The binder covers an exposed β-sheet edge on a phosphoesterase from Bacilli, along with the partly hydrophobic surface and loops beside it. It is an 85-residue minibinder whose third strand pairs with that edge while its first helix lies alongside.

Target sequence: MKVVITGDTHIPGRGKNLPARLLAECDTADLILHTGDWKSMEAVQMFSEFAVVKGVSGNADSEEVKKLFPLQQVIQAGDVRIGLVHGHGEKKTTEKRVIEAFEGVPADVIVFGHSHIPMLRYMNKTLLLNPGSPTDKRKLPHYSFAILHITEEIRAELVFFNDKT

Starting binder: MRKIEVDGLARIVLEYEYDDDDGEEPKRFTVAVTYPPGGPTEEEAKAYEKAAELAQKIIDLFMAKGKFTEEDIEEIEKEMEEVLR

The predicted pose of the binder on its target:
Amino acid sequence: MKVVITGDTHIPGRGKNLPARLLAECDTADLILHTGDWKSMEAVQMFSEFAVVKGVSGNADSEEVKKLFPLQQVIQAGDVRIGLVHGHGEKKTTEKRVIEAFEGVPADVIVFGHSHIPMLRYMNKTLLLNPGSPTDKRKLPHYSFAILHITEEIRAELVFFNDKT
Amino acid sequence: MRKIEVDGLARIVLEYEYDDDDGEEPKRFTVAVTYPPGGPTEEEAKAYEKAAELAQKIIDLFMAKGKFTEEDIEEIEKEMEEVLR
């Protein structure tokens, strides 16, 4: 199973279209996960052309998007439980908020966004994964997204690129 | 590009491609960590923790520098091989 993980796409606004590098991976995806901050339903429709889309709402999302996606969820991808949350809120770091959101909730992977900073960490037998942003890298030198390959094992990878066209 | 496996319990893969126009700029850079579904054993968890820590170190370095020099790549390859011991 191939799971393409993205978020913080902010369409329209920061990007007019999804980058070709991301779309090439979406074209072969079994599932697309979005960490929130879609901005509008236009982004939702774009991803839905490629595969089944699941996601969460973020702080910058329209009311229409917020009605469609929960603040957090657990997704079953084969034998893998994926916790999904945007990570916005008050006080503490994004990572601390994310860890607390799934306290006592079994998950093999926790996927989050909000910071636009790609991250791959392992703690408490759980993988913490932030895909970064494919359209809004802030001050970082590269755009990014993530891929989970789920077979008998879980392979998590971060993909970096500079050409958002 | 180099690939390194940790006793078959974890894997870090660096895929790196030079840009002919600007020298050593990556067009693709992929870092991956592999671990079993349903949670690892204690031994597996230690291997994944080490692999993930090195993966994060490589990610942080890449995001700080923007490009790797030949010296950076040589040091990363050495560390990737050493993490599997």
């Amino acid at each position: 199973m191939k799971v393409v993980i993205t978020g913080d796409t902010h369409i329209p606004g920061r990007g007019k279209n999804l980058p070709a590098r991301l779309l090439a991976e979406c074209d072969t995806a079994d599932l697309i996960l979005h960490t929130g901050d879609w901005k509008s339903m236009e982004a939702v429709q774009m991803f839905s052309e490629f595969a089944v889309v699941k996601g969460v709402s973020g702080n910058a999302d329209s009311e229409e998007v917020k009605k469609l996606f929960p603040l957090q969820q657990v997704i079953q991808a084969g034998d893998v439980r994926i916790g999904l949350v945007h990570g916005h809120g008050e006080k503490k770091t994004t990572e601390k908020r994310v860890i607390e959101a799934f306290e006592g909730v079994p998950a093999d992977v926790i996927v989050f966004g909000h910071s636009h900073i790609p991250m791959l960490r392992y703690m408490n037998k759980t993988l913490l994964l932030n895909p970064g942003s494919p359209t809004d890298k802030r001050k970082l030198p590269h755009y990014s997204f993530a891929i989970l390959h789920i077979t008998e094992e879980i392979r998590a990878e971060l993909v970096f690129f500079n050409d958002k066209t | 590009m180099r690939k390194i496996e940790v006793d078959g319990l974890a894997r870090i893969v660096l895929e790196y491609e030079y840009d002919d126009d600007d020298g050593e700029e990556p067009k693709r850079f992929t870092v991956a960590v592999t671990y079993p579904p349903g949670g690892p054993t204690e031994e597996e968890a230690k291997a994944y923790e080490k692999a993930a820590e090195l993966a994060q170190k490589i990610i942080d370095l890449f995001m700080a520098k923007g490009k790797f020099t030949e010296e950076d790549i040589e040091e990363i390859e050495k560390e990737m091989e050493e993490v599997l011991r």

All structures and effects on binding described here come from computation, not experiment. Each candidate is made from the running best, initially the starting binder.

## Candidate 1

Phenylalanine in place of Tyr35 is predicted to make little difference to binding. The hydrogen bond to the backbone of target Asp108 disappears, but the ring still rests against target Tyr122, Leu127 and Ile154, suggesting that the hydroxyl is dispensable. The mutation is not kept.

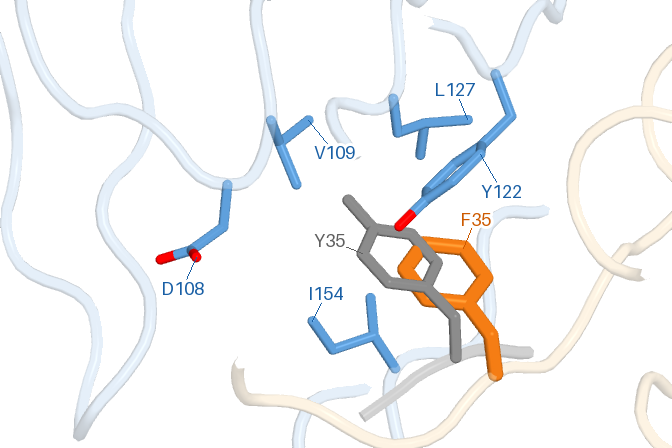
Phenylalanine (orange) in place of Tyr35 (gray), with target Asp108, Tyr122, Leu127 and Ile154 (blue). The close-ups each come from a single predicted structure, whose polar contacts are dashed; only those that persist from model to model count as bonds in the text.

## Candidate 2

The model says alanine in place of Pro36 leaves the interface about as strong. Both side chains only graze the target near Glu153, so there is probably little to lose. Proline stays.

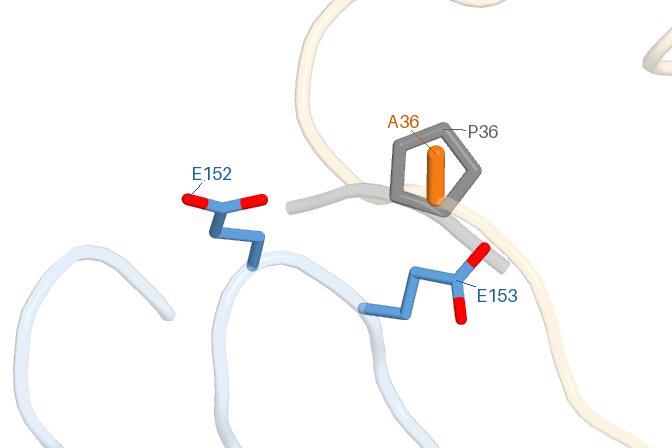
Alanine in place of Pro36, beside target Glu152 and Glu153.

## Candidate 3

Lysine in place of Glu42, arginine in place of Glu49, methionine in place of Ile59 and tyrosine in place of Phe62 give looser predicted binding than the running best. The last three make new contacts, but target Lys125 loses its salt bridge to position 42 and its contacts with binder Pro40 and Ala45. The charge reversal at 42 may be responsible, though it is not tested alone. The set is dropped.

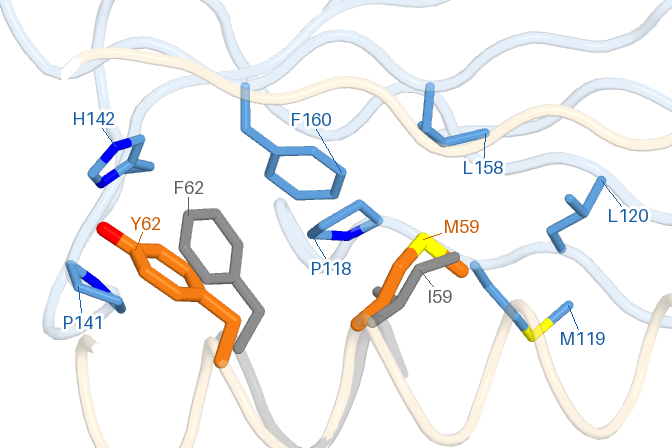
Methionine and tyrosine in place of Ile59 and Phe62, near target Leu120, His142 and Phe160.

## Candidate 4

With phenylalanine in place of Ile59, the binder is expected to bind far less strongly. The ring touches target Leu158 and Phe160, as isoleucine does, but binder Gln56 loses its hydrogen bond to the backbone of target Leu120. The extra bulk may unseat the helix. Isoleucine stays.

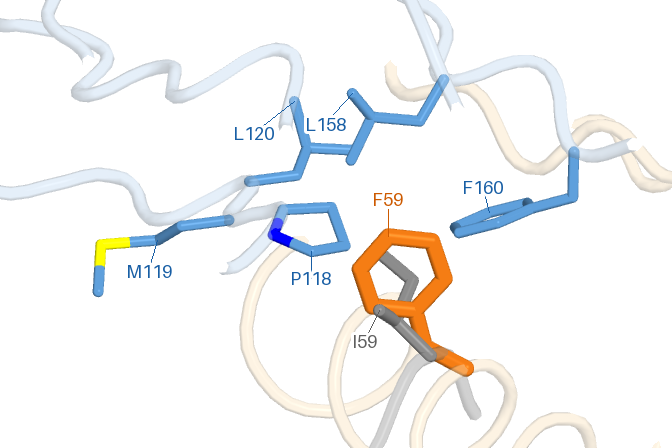
Phenylalanine in place of Ile59, among target Leu120, Leu158 and Phe160.

## Candidate 5

Valine in place of Pro37, glycine in place of Ile59, lysine in place of Met63 and aspartate in place of Gly66 sharply reduce predicted binding. Val37 gains a backbone hydrogen bond to target Glu152, but positions 59 and 63 leave target Phe160, and position 66 loses its bond to target His142. These losses plausibly outweigh the gain, and nothing is kept.

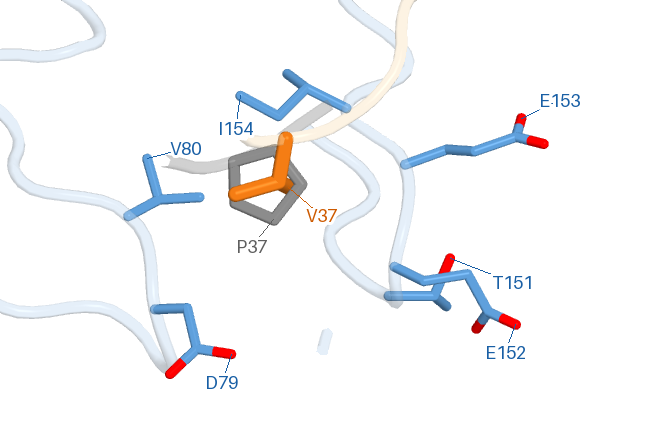
Valine in place of Pro37, near target Val80, Glu152 and Ile154.

## Candidate 6

Arginine in place of Lys27, alanine in place of Val31, valine in place of Pro37 and arginine in place of Tyr48 bring a predicted improvement in binding. Unlike proline, valine has a backbone NH to donate, and Val37 extends the strand pairing to target Glu152 while reaching target Asp79 and Val80. Binder Arg48 adds a hydrogen bond to target Tyr122. Position 31 keeps its backbone pairing, and position 27 remains peripheral. This comparison cannot divide the credit, and all four mutations enter the new running best.

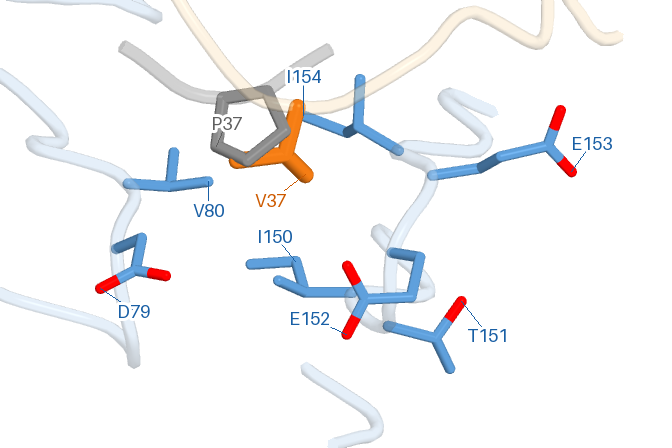
Valine in place of Pro37, with target Asp79, Val80 and Glu152.

## Candidate 7

According to the model, glutamate in place of Ala45 strengthens the interface. Alanine scarcely reaches target Lys125, whereas glutamate lies against it. Greater reach and opposite charge may both help, although binder Glu42 gives up its salt bridge to the same lysine. This candidate becomes the running best.

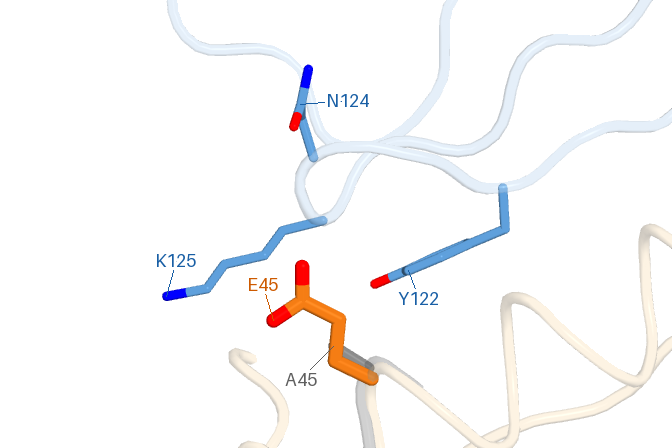
Glutamate in place of Ala45, beside target Tyr122, Asn124 and Lys125.

## Candidate 8

Leucine in place of Phe29 produces computed binding roughly equivalent to that of the running best. It preserves both the backbone hydrogen bond and the packing with target Phe160, so an aromatic ring seems unnecessary here. Phenylalanine stays.

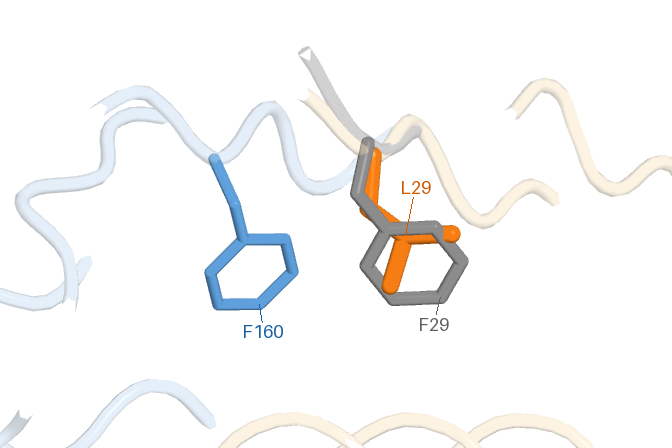
Leucine in place of Phe29, beside target Phe160.

## Candidate 9

Given lysine in place of Arg11, tyrosine in place of Phe29, arginine in place of Ala32 and glutamine in place of Phe62, the binder is predicted to bind much more weakly. Position 11 loses its salt bridge to target Glu153, and position 62 its packing against target His142 and Phe160. Binder Arg32 pairs with target Glu157 but approaches the target's like-charged Arg155. Several changes could contribute, and all are discarded.

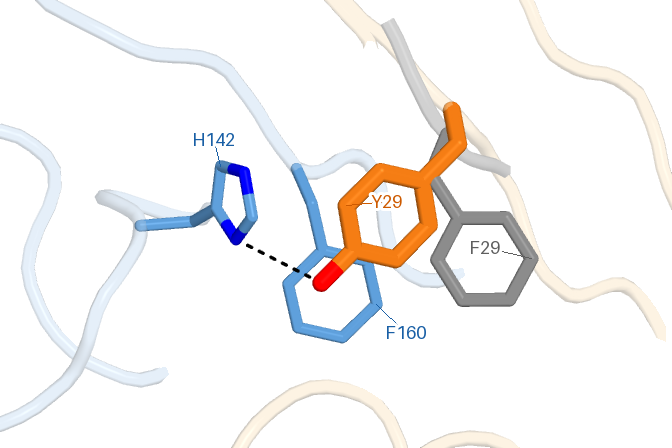
Tyrosine in place of Phe29, near target His142 and Phe160.

## Candidate 10

On its own, tyrosine in place of Phe29 reduces modelled binding. Its contacts with target Phe160 persist. Binder Pro26 loses a hydrogen bond to target Asn162, but that also happens harmlessly with leucine at 29, so the contacts do not explain the decline. The mutation is rejected.

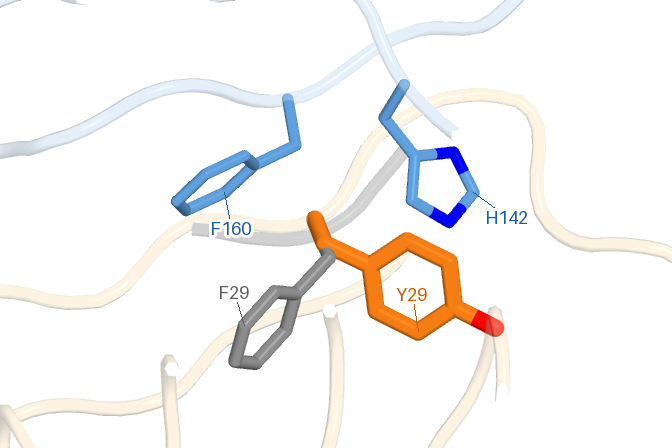
Tyrosine in place of Phe29, with target His142 and Phe160.

## Candidate 11

Glutamine in place of Arg28, valine in place of Ala32, phenylalanine in place of Ile59 and asparagine in place of Phe62 cause a large predicted impairment. Gln28 replaces a like-charge encounter with target Arg21 by a hydrogen bond, but binder positions 62 and 63 no longer cover target His142 and Phe160. Phenylalanine at 59, already harmful alone, is another suspect. None is kept.

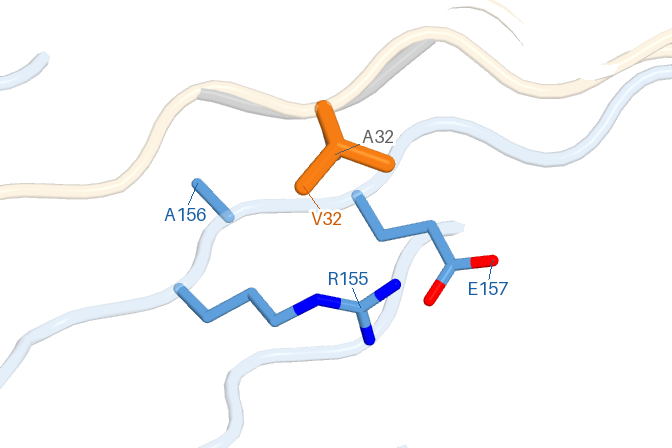
Valine in place of Ala32, near target Arg155 and Glu157.

## Candidate 12

The model finds that methionine in place of Pro26, phenylalanine in place of Tyr35, leucine in place of Arg48 and valine in place of Met63 leave binding about unchanged. Met26 reaches target Phe160 and Phe161, and binder Phe35 adds target Val109 and Leu127. This hydrophobic packing may offset the lost hydrogen bond to target Tyr122 and the shorter reach at position 63. The running best stands.

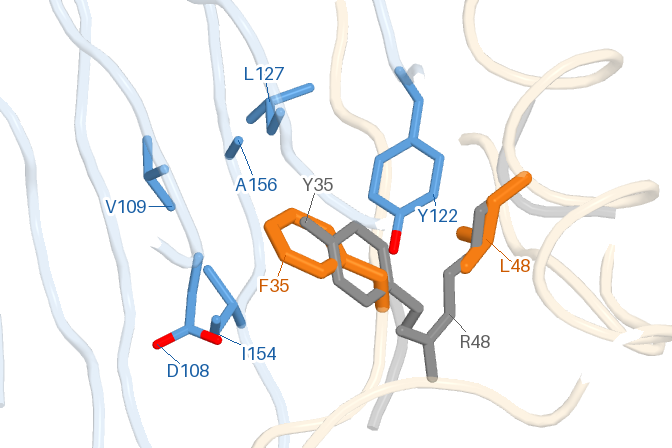
Phenylalanine and leucine in place of Tyr35 and Arg48, around target Val109, Tyr122 and Leu127.

## Candidate 13

Leucine in place of Arg48, by itself, yields far looser predicted binding than the running best. Leucine touches target Tyr122 but its side chain cannot hydrogen-bond to it. This suggests that the accompanying mutations in candidate 12 mask a substantial cost. Arginine stays.

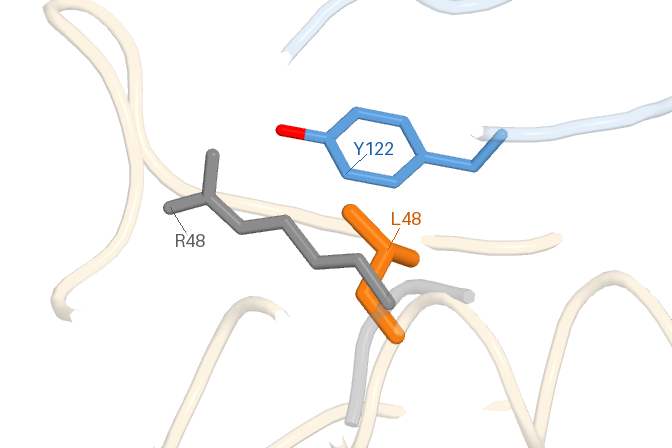
Leucine in place of Arg48, beside target Tyr122.

## Candidate 14

If the binder takes histidine in place of Glu25, tryptophan in place of Thr34, histidine in place of Val37 and leucine in place of Ile59, it is expected to bind far less strongly. Positions 34 and 37 lose most of their contact, and backbone hydrogen bonds to target Glu152 and Leu158 disappear. The strand pairing appears to loosen, despite broader packing at position 59. The set is dropped.

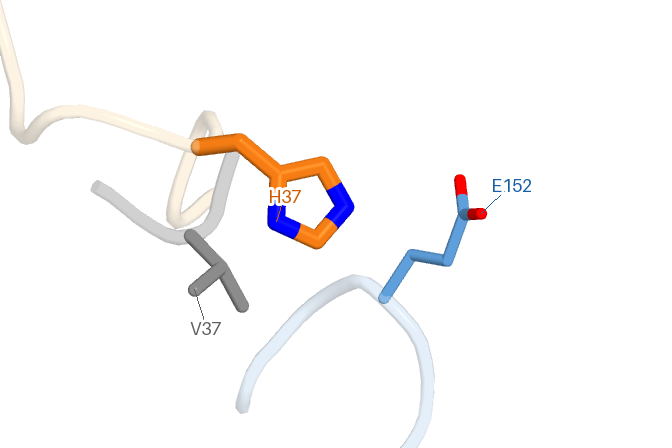
Histidine in place of Val37 near target Glu152, with the old binder laid onto the new pose.

## Candidate 15

In this binder, tyrosine in place of Glu45 hardly alters predicted binding. The ring keeps contact with target Lys125 and adds target Tyr122 and Asn124, so packing may substitute for charge attraction. Glutamate is retained.

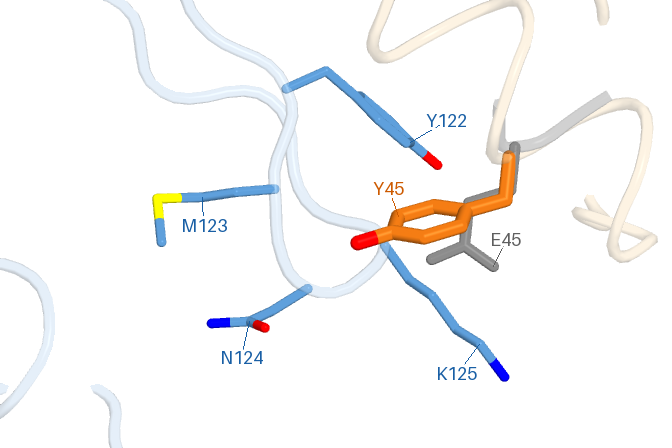
Tyrosine in place of Glu45, alongside target Tyr122, Asn124 and Lys125.

## Candidate 16

Aspartate in place of Arg48 is a severe setback for computed binding. The short, acidic side chain still touches target Tyr122 but loses the hydrogen bond. Binder Ala52 and Ile59 also lose packing, hinting at a shifted helix. The mutation is discarded.

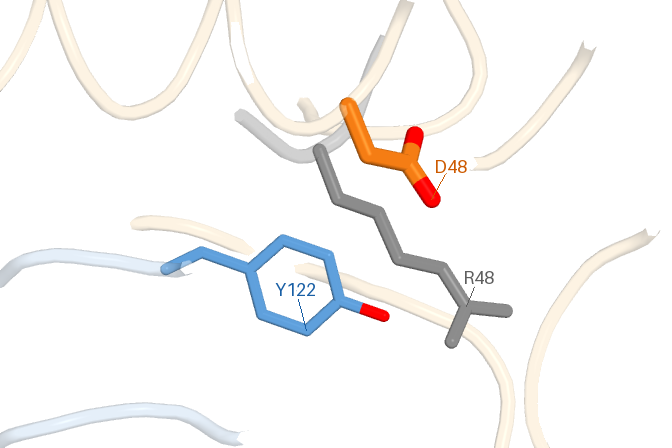
Aspartate in place of Arg48, beside target Tyr122.

## Candidate 17

In the model, serine in place of Val13, alanine in place of Glu49, histidine in place of Phe62 and serine in place of Met63 roughly preserve interface strength. Packing dwindles at positions 49 and 63, while binder Ser13 and His62 form hydrogen bonds to target Arg155 and His142, respectively. The polar gains may balance the losses. The running best is unchanged.

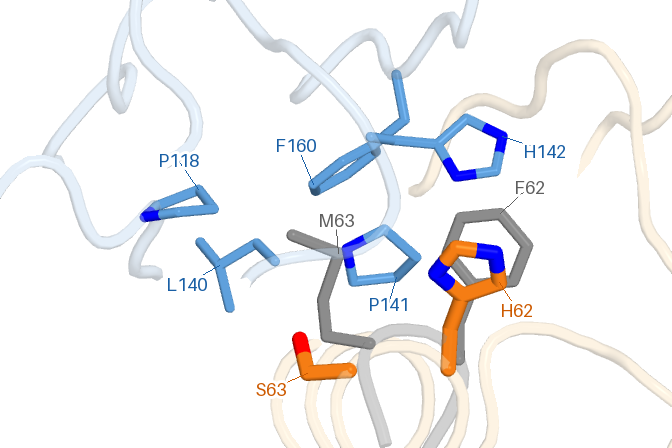
Histidine and serine in place of Phe62 and Met63, near target Pro141, His142 and Phe160.

## Candidate 18

Compared with the running best, methionine in place of Arg48 gives much looser predicted binding. Methionine is long and flexible and still meets target Tyr122, but lacks arginine's charge and hydrogen bond. Length alone seems insufficient, and arginine stays.

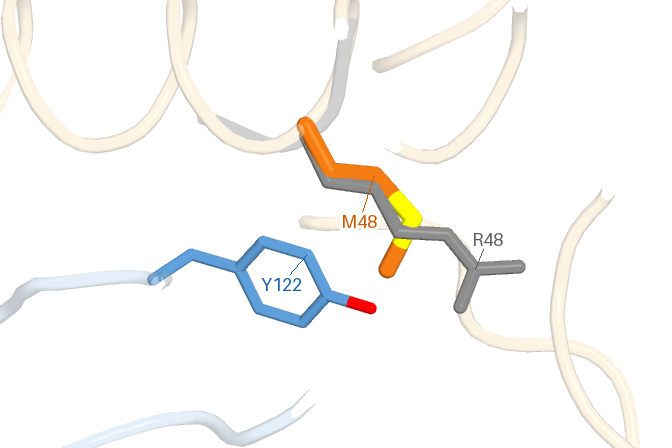
Methionine in place of Arg48, beside target Tyr122.

## What the target wants

Candidate 7 is the overall best and is predicted to bind better than the start. It carries Arg27, Ala31, Val37, Glu45 and Arg48.

Final binder: MRKIEVDGLARIVLEYEYDDDDGEEPRRFTAAVTYPVGGPTEEEEKAREKAAELAQKIIDLFMAKGKFTEEDIEEIEKEMEEVLR

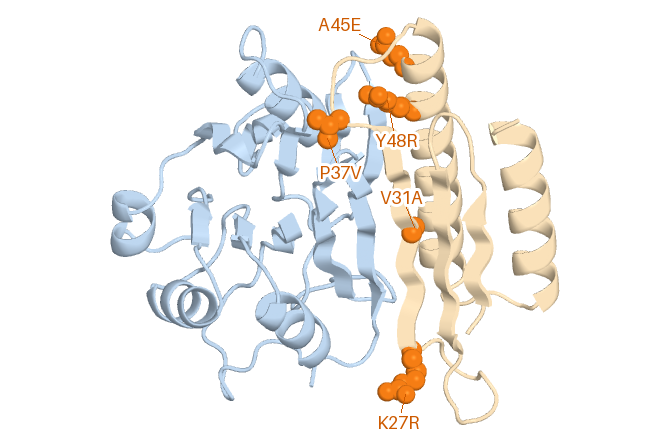
The final complex, with the target pale blue, the binder pale orange and the mutated side chains as orange spheres.

The predictions favor an unbroken strand pairing, in which binder positions 29, 31, 33, 35 and 37 bond through their backbones to target Phe160, Leu158, Ala156, Ile154 and Glu152. Phenylalanine or leucine suits position 29, where tyrosine does worse, and either tyrosine or phenylalanine suits 35. Valine at 37 extends the pairing, although its contribution is never isolated.

On the binder's helix, the clearest preference is for arginine at 48, hydrogen-bonded to target Tyr122. Leucine, methionine and aspartate are each very costly there as single mutations. Position 45 favors a side chain that reaches target Lys125, whether glutamate or tyrosine. Isoleucine is the safest choice at 59, and phenylalanine is one to avoid. Binder Phe62 and Met63 cover target His142 and Phe160, and the predictions tolerate giving up some of that packing only in candidates that gain contacts elsewhere.